Target, ribosomal protein S18-alanine N-acetyltransferase from Limosilactobacillus: MPYVGTETMRFAPRTVLIGHSMIIIRQATAGLIPSMVAIEKAIYGFVPWDNNAFEVELRHKRRLYLVAQDKENGQVLGFAGLSINDYEADSHVTNIGVLPSFQRQGLGSKLFDILMMVSRKCGMKTMSLEVRRSNIEAQSLYERLGFMKTRLRRHYYVDNGEDAYEMSLVLRGEQENHDGRQINSGI

Starting binder, a nanobody numbered sequentially along its chain: EVQLVESGGGLVQAGGFLRLSCELRGSTFDKAYIAWFRQAPGKEREFVAGMSTTAHYAEFVKGRFTISRDNAKSTVYLQMSSLKPEDTAIYFCARAEHSIYPQRESFYDYWGRGTQVTVSS

Predicted complex (target, then binder):
Amino acid sequence: MPYVGTETMRFAPRTVLIGHSMIIIRQATAGLIPSMVAIEKAIYGFVPWDNNAFEVELRHKRRLYLVAQDKENGQVLGFAGLSINDYEADSHVTNIGVLPSFQRQGLGSKLFDILMMVSRKCGMKTMSLEVRRSNIEAQSLYERLGFMKTRLRRHYYVDNGEDAYEMSLVLRGEQENHDGRQINSGI
Amino acid sequence: EVQLVESGGGLVQAGGFLRLSCELRGSTFDKAYIAWFRQAPGKEREFVAGMSTTAHYAEFVKGRFTISRDNAKSTVYLQMSSLKPEDTAIYFCARAEHSIYPQRESFYDYWGRGTQVTVSS
Repeated sequence: MPYVGTETMRFAPRTVLIGHSMIIIRQATAGLIPSMVAIEKAIYGFVPWDNNAFEVELRHKRRLYLVAQDKENGQVLGFAGLSINDYEADSHVTNIGVLPSFQRQGLGSKLFDILMMVSRKCGMKTMSLEVRRSNIEAQSLYERLGFMKTRLRRHYYVDNGEDAYEMSLVLRGEQENHDGRQINSGI
Repeated sequence: EVQLVESGGGLVQAGGFLRLSCELRGSTFDKAYIAWFRQAPGKEREFVAGMSTTAHYAEFVKGRFTISRDNAKSTVYLQMSSLKPEDTAIYFCARAEHSIYPQRESFYDYWGRGTQVTVSS
């Protein structure tokens, strides 16, 4: 039996085909933190989340972190994180990163699909996230996934004072909308 | 049992100053991120300032408010100067284990009850 009220979001590993690569997606462990940090450095040129931040996140009972690894060579190609707020029935995407060399092959969208599935299984009614106002590419991706801008947060990012859009997605339960599994594109 | 105890609120004239205190009891202080949020009537709660070793400030308080900490007393201070009527709010302190998203309220695991600050014109 899992922990009562703490678990939440157990995730059994899944293997998916992305491009020509077989990718295993599984819960992150402390041993994978260096790889997650390396992905951040590759994306941003600096490290917004350090080892301590990931360690705190990985042991938090209402947060789930997933890594995507190439099944043949073990390389971590991406990760994503989710924080569950049971009181508001909202799941928050805390972080998501895909190695630049593997971007635009659908891994980011697949990670989001999995986070949405987990959120629905936890009984969440919405997903939320923030995105830099300047990050038009990410905003466009989130809009294609069905997220809508709900709020402009002025001077939200402490590194450079950049504004953020808050974005939200209304979740639909799989049992309540049986034909919606193939219509995930209609989020 | 973890507690955050705010003090130092009160009534002050515009242009004045106050110092708020937030004491963390019942938990390890030395790596904790302690932040101040405020909420005016009818408005959303908003981040004001926070710190562990590095301080962060909302843009609307830069140059007017200073956050500091005293590890021996397990206390974080918010020195507020050049106060404006718009600063009138209940000020809450909150604690998190890291500073990744200092403005996201859901990352804080403990909250104080708040202390009222009222700035008269």

The site includes a helical stretch of the target carrying A53, V56, E57 and R59, strands bearing R63, H92, T94 and E130, and loops around W49 and Y156. The nanobody reaches it mainly through CDR3. All structures and binding outcomes here are computed rather than measured. Each variant is compared with the baseline, the best design so far.

Problem: Can I100V, in CDR3, be regarded as beneficial for predicted binding?

Solution: No, it is inconsequential, and the baseline stays. Isoleucine rests against target W49 and A53, while the smaller valine meets P48 and W49, apparently an even trade.

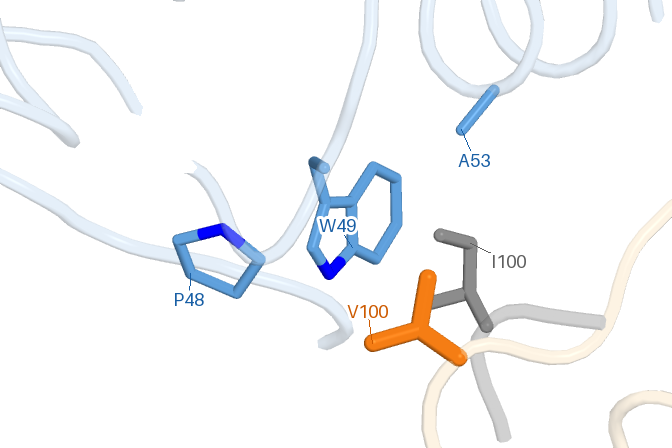
I100V beside target P48, W49 and A53, with the old side chain gray, the new one orange and target residues blue. Each close-up shows one of several predicted models, with close polar atoms joined by dashes; the text follows the consensus of the predictions, so the two can differ.

Problem: Is the CDR3 variant P102T predicted to bind more tightly than the baseline?

Solution: No, predicted binding is weaker, and the mutation is dropped. Proline lies against target V158, and threonine yields no reliable complex. The rigid, nonpolar ring may both shape the loop and suit its valine neighbour.

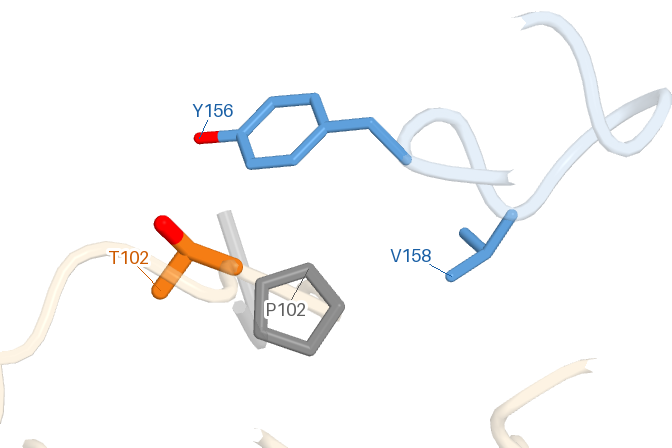
P102T overlaid on the earlier pose, near target Y156 and V158.

Problem: How does Y101D, in CDR3, affect the computed favourability of binding?

Solution: It goes down, so tyrosine stays. Y101 contacts target W49 and T94 and hydrogen-bonds to the T94 backbone. The aspartate variant cannot be placed with confidence, perhaps because a charge is costly in this partly nonpolar spot.

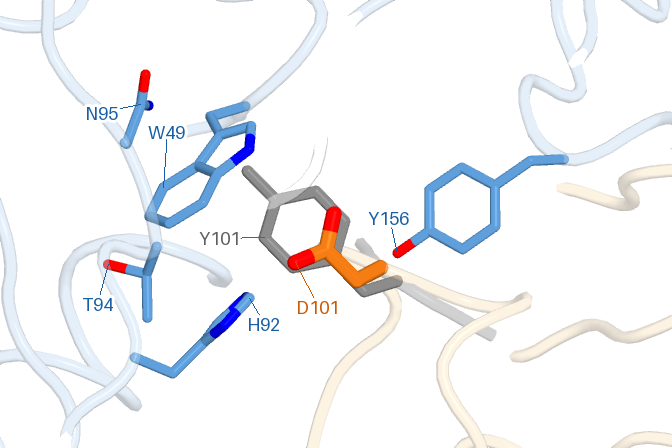
Y101D near target W49, T94 and N95.

Problem: What do E97D and Q103R, both in CDR3, do to predicted affinity?

Solution: They lower it and are discarded. E97 touches target V56 and forms a salt bridge with R59, while Q103 lies on target Y156 and hydrogen-bonds to the H155 and Y156 backbone. The variant's pose is uncertain. A shorter acid or a bulky positive charge could be responsible.

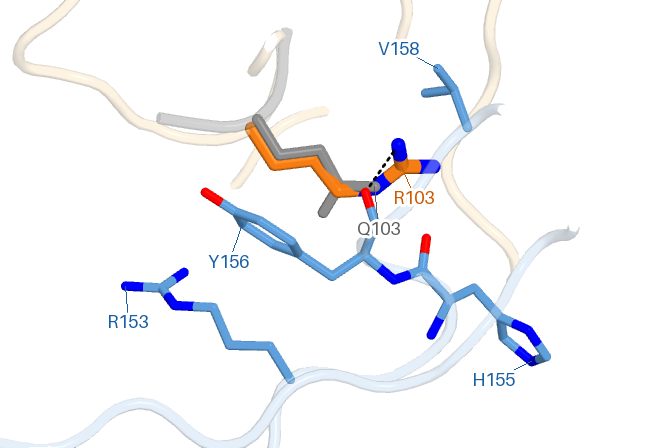
Q103R near target R153, H155 and Y156.

Problem: Is the CDR3 variant R104K likely to gain or lose affinity?

Solution: It is predicted to gain, and becomes the baseline. Lysine keeps arginine's salt bridge with target E130 and hydrogen bond to H92, but no longer packs against H92. Binder H56 also loses contact with target V158. These contacts do not explain the gain.

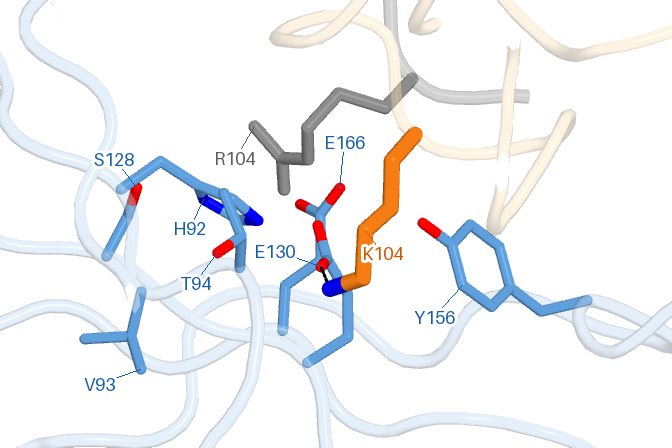
R104K near target H92 and E130.

Problem: After I100E, does predicted binding go down?

Solution: Yes, sharply, so isoleucine stays. Its contacts with target W49 and A53 give way to an unreliable pose. Glutamate plausibly brings an unwelcome charge to a nonpolar patch near target D50 and E57.

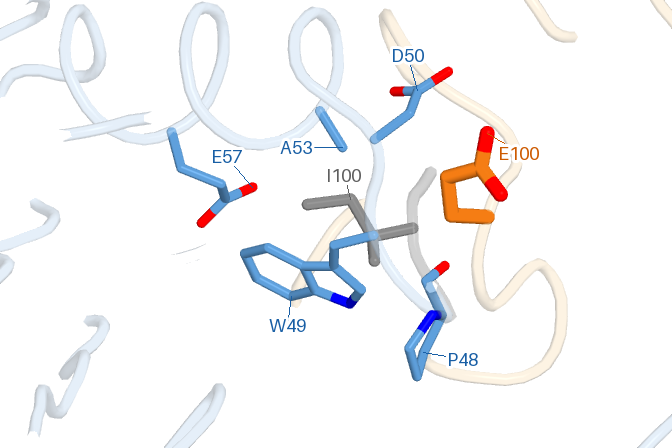
I100E near target W49, D50, A53 and E57.

Problem: Can Y101L, P102L and S106R, all in CDR3, be regarded as beneficial?

Solution: No, they are predicted to be strongly detrimental and are dropped. In this baseline, Y101 only grazes the target around W49 and T94, P102 rests on target V158, and S106 brushes target R63 and H92. No dependable complex emerges. Losing proline or placing arginine beside target R63 could hurt, but neither is isolated.

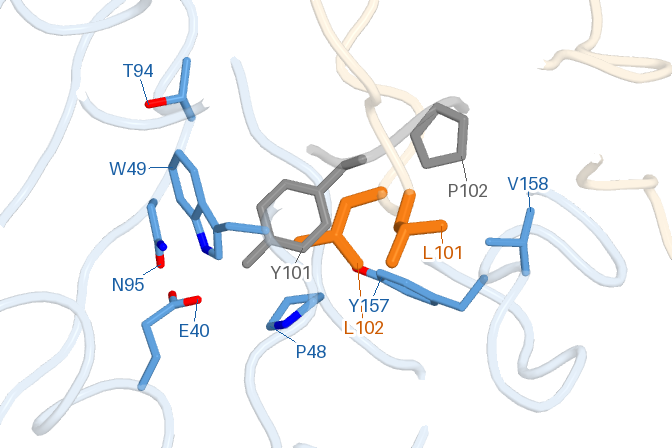
Y101L and P102L overlaid on the earlier pose, near target W49, T94 and V158.

Problem: Is the E97S variant predicted to bind more tightly?

Solution: No, predicted binding is much weaker, so glutamate stays. Serine is too short and lacks the charge to reproduce the salt bridge with target R59, and the pose becomes uncertain. That bridge, with the contact to target V56, probably anchors CDR3.

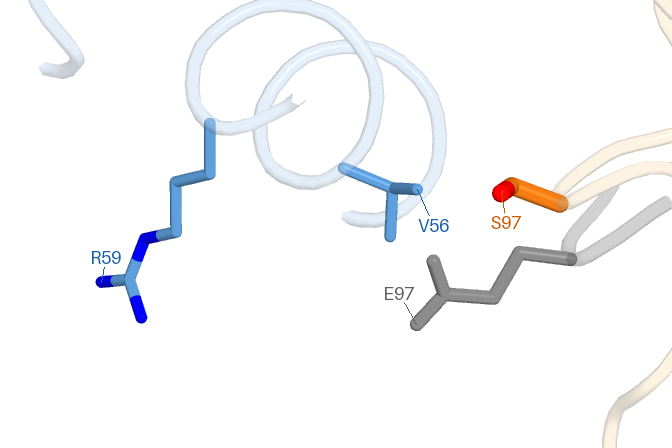
E97S beside target V56 and R59.

Problem: How do Y57F in CDR2, and Q103E and F107L in CDR3, affect the computed favourability of binding?

Solution: It goes up, and all three enter the baseline. Position 57 skims target V158 either way. Q103 meets only target Y156, whereas E103 lies along Y156, Y157 and V158 and makes a backbone hydrogen bond to Y156. Position 107 keeps target T94 and trades E57 for R63, adding a backbone hydrogen bond there. Elsewhere, binder E44, H56 and F60 gain contacts with target R153, P48 and H155, respectively. The closer CDR3 fit may help, though no single mutation can take the credit.

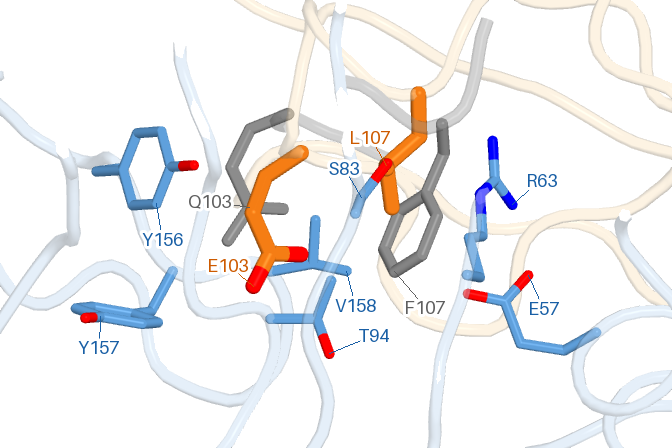
F107L and Q103E near target R63, T94, Y156, Y157 and V158.

Problem: What does I100G do to predicted affinity?

Solution: It raises it greatly, giving a new baseline. Isoleucine's packing against target W49, A53 and F54 is replaced by a backbone hydrogen bond to W49, and the pose shifts. Binder H98 gains target W49, and binder Y101 gains P48 while leaving T94. The new contacts of binder H56 and F60 disappear. Since valine changes little and glutamate hurts, removing the side chain may let the loop settle in a way neither allows.

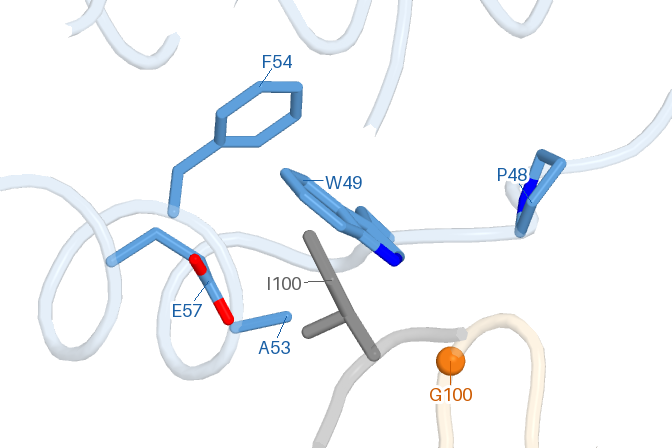
I100G near target W49, A53 and F54.

Problem: Is a variant with H56W in CDR2, and G100Y and L107W in CDR3, likely to gain or lose affinity?

Solution: It is predicted to lose a great deal and is set aside. In the baseline, H56 meets target V158, G100 bonds to target W49, and L107 touches target W49 and T94. Three larger aromatics leave no trustworthy pose, possibly through crowding.

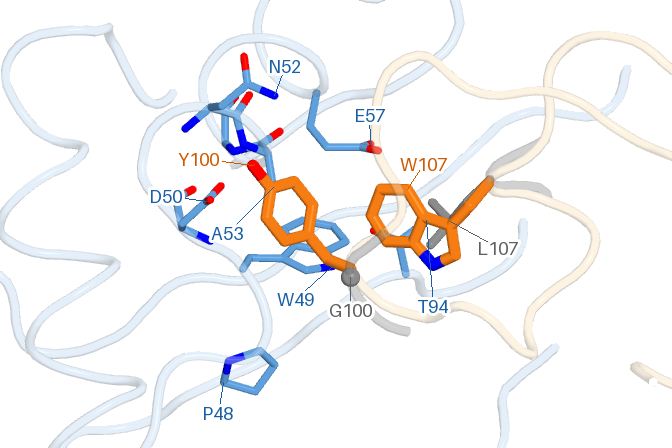
L107W and G100Y overlaid on the earlier pose, near target W49, A53 and T94.

Problem: After E59Q in CDR2 and S106Y in CDR3, does predicted binding go down?

Solution: No, it goes up, and both join the baseline. Position 59 moves from target H155 to G161. Tyrosine keeps serine's backbone hydrogen bond to target R63 and gives up its bond to H92, but spreads across R63, S83, H92 and T94. Binder K104 gains target Y156, while binder G100 loses its hydrogen bond and L107 its packing. A broad ring plausibly suits these strands, although E59Q may contribute.

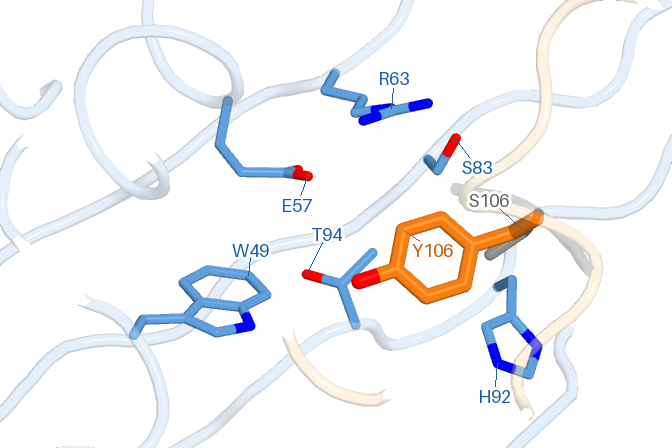
S106Y among target R63, S83, H92 and T94.

Problem: Can H98F, E103P and Y106S, all in CDR3, be regarded as beneficial?

Solution: No, they are predicted to be very detrimental and are discarded. H98 nestles against target W49, A53, V56 and E57, hydrogen-bonding to E57, which phenylalanine's ring cannot do. Proline may distort the backbone beside target Y156, and serine cannot cover the strands as tyrosine does. With the pose uncertain, any of these could matter.

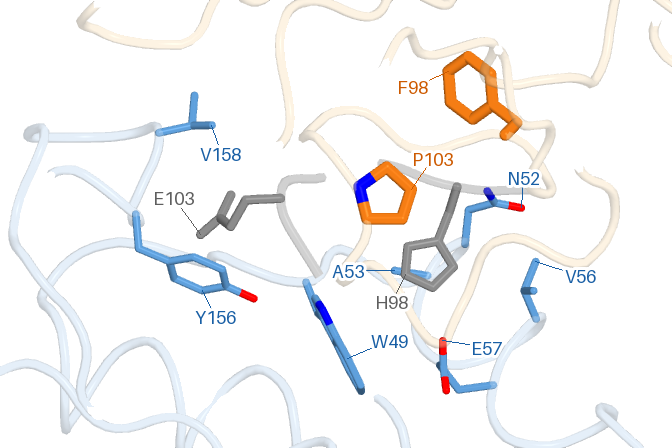
H98F and E103P overlaid on the earlier pose, near target W49, E57 and Y156.

Problem: Is a variant with Y101W and Y106S predicted to bind more tightly?

Solution: No, predicted binding is weaker, and both tyrosines stay. W101 keeps target P48 but exchanges W49 for Y44 and N95. S106 retains the backbone bond to target R63 yet packs only against H92. Binder Q59 gains target V158 and N160, while binder K104 leaves Y156. The result fits a useful role for Y106 without isolating it.

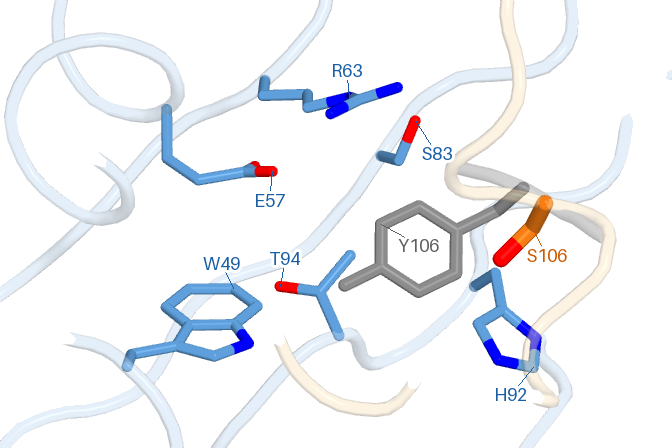
Y106S near target R63, S83, H92 and T94.

Problem: How does Y101N affect the computed favourability of binding?

Solution: It is essentially unaffected, so the baseline stays. Asparagine keeps target W49 and loses P48, while binder E103 gains a hydrogen bond to the target's V158 backbone. The ring seems dispensable here. Aspartate's earlier cost may therefore reflect its charge, though that baseline was different.

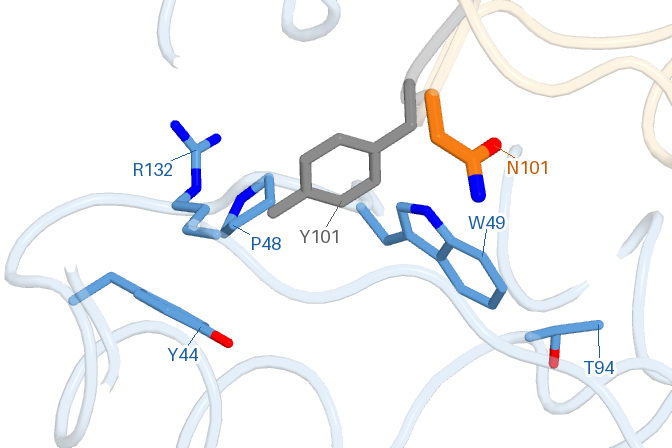
Y101N near target P48 and W49.

Problem: What does D109N, in CDR3, do to predicted affinity?

Solution: It lowers it greatly, so aspartate stays. D109 hydrogen-bonds to target H60 and forms a salt bridge with R63, while asparagine merely brushes both. The pose shifts, costing binder E103 its backbone bond to target Y156 and binder Y106 its contact with S83. The two side chains are nearly the same size, which points to the charge.

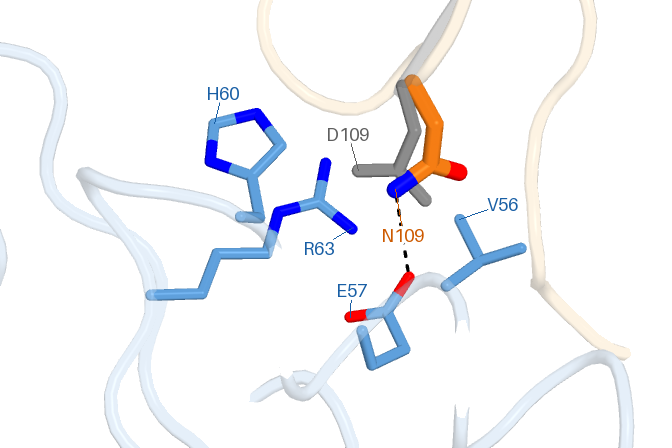
D109N near target H60 and R63, with the old binder overlaid on the new pose.

Problem: Is the CDR2 reversion F57Y likely to gain or lose affinity?

Solution: Likely neither, as predicted affinity holds, and phenylalanine stays. Either ring only skims target V158, though binder Y106 loses target S83. This suggests that Y57F contributed little to the earlier gain.

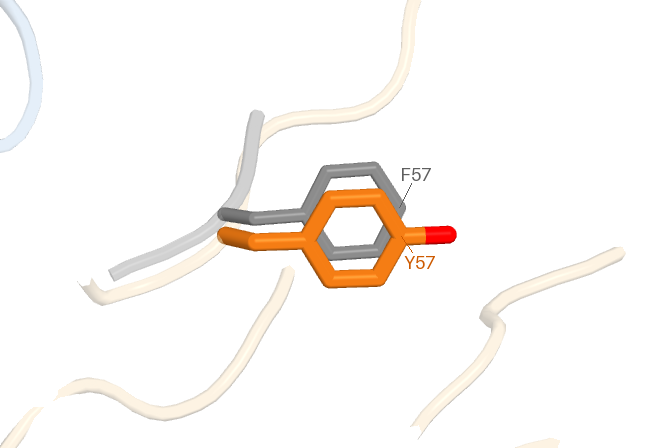
F57Y, with no target residue close enough to be drawn.

Problem: After H98N, Y101F and Y106P, does predicted binding go down?

Solution: Yes, steeply, and all three are dropped. No credible pose remains. Asparagine may not reproduce histidine's fit against target W49 and E57, phenylalanine removes a hydroxyl near target P48 and W49, and proline replaces the ring covering the strands while constraining the backbone. Their effects cannot be separated.

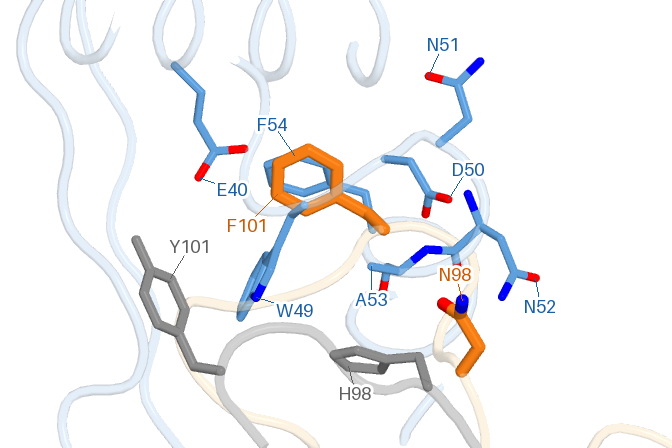
H98N and Y101F overlaid on the earlier pose, near target E40, W49 and A53.

The best design carries Y57F, E59Q, I100G, Q103E, R104K, S106Y and F107L. It is predicted to bind far better than the start, with a confidently modelled interface.

Final binder: EVQLVESGGGLVQAGGFLRLSCELRGSTFDKAYIAWFRQAPGKEREFVAGMSTTAHFAQFVKGRFTISRDNAKSTVYLQMSSLKPEDTAIYFCARAEHSGYPEKEYLYDYWGRGTQVTVSS

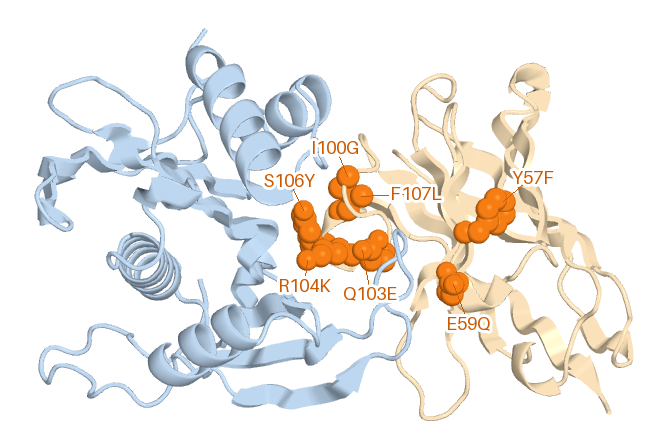
The final complex, with the target pale blue, the binder pale orange and side chains that differ from the start as orange spheres.

The predictions favor a CDR3 held by complementary charges: glutamate at 97 for target R59, aspartate at 109 for target R63, and lysine at 104 for target E130. Between these, they favor glycine at 100 beside target W49 and proline at 102 against target V158. Position 101 accepts tyrosine or the smaller, neutral asparagine, and position 57 accepts either aromatic tried.

Less certainly, because these positions change only alongside others, they favor histidine at 98 against target E57, glutamate at 103 along the target's Y156 loop, and tyrosine at 106 across the strands. Framework E44 also pairs with target R151, but is untested. The changes to avoid are neutralizing 97 or 109, putting an acid at 100 or 101, and replacing the proline at 102.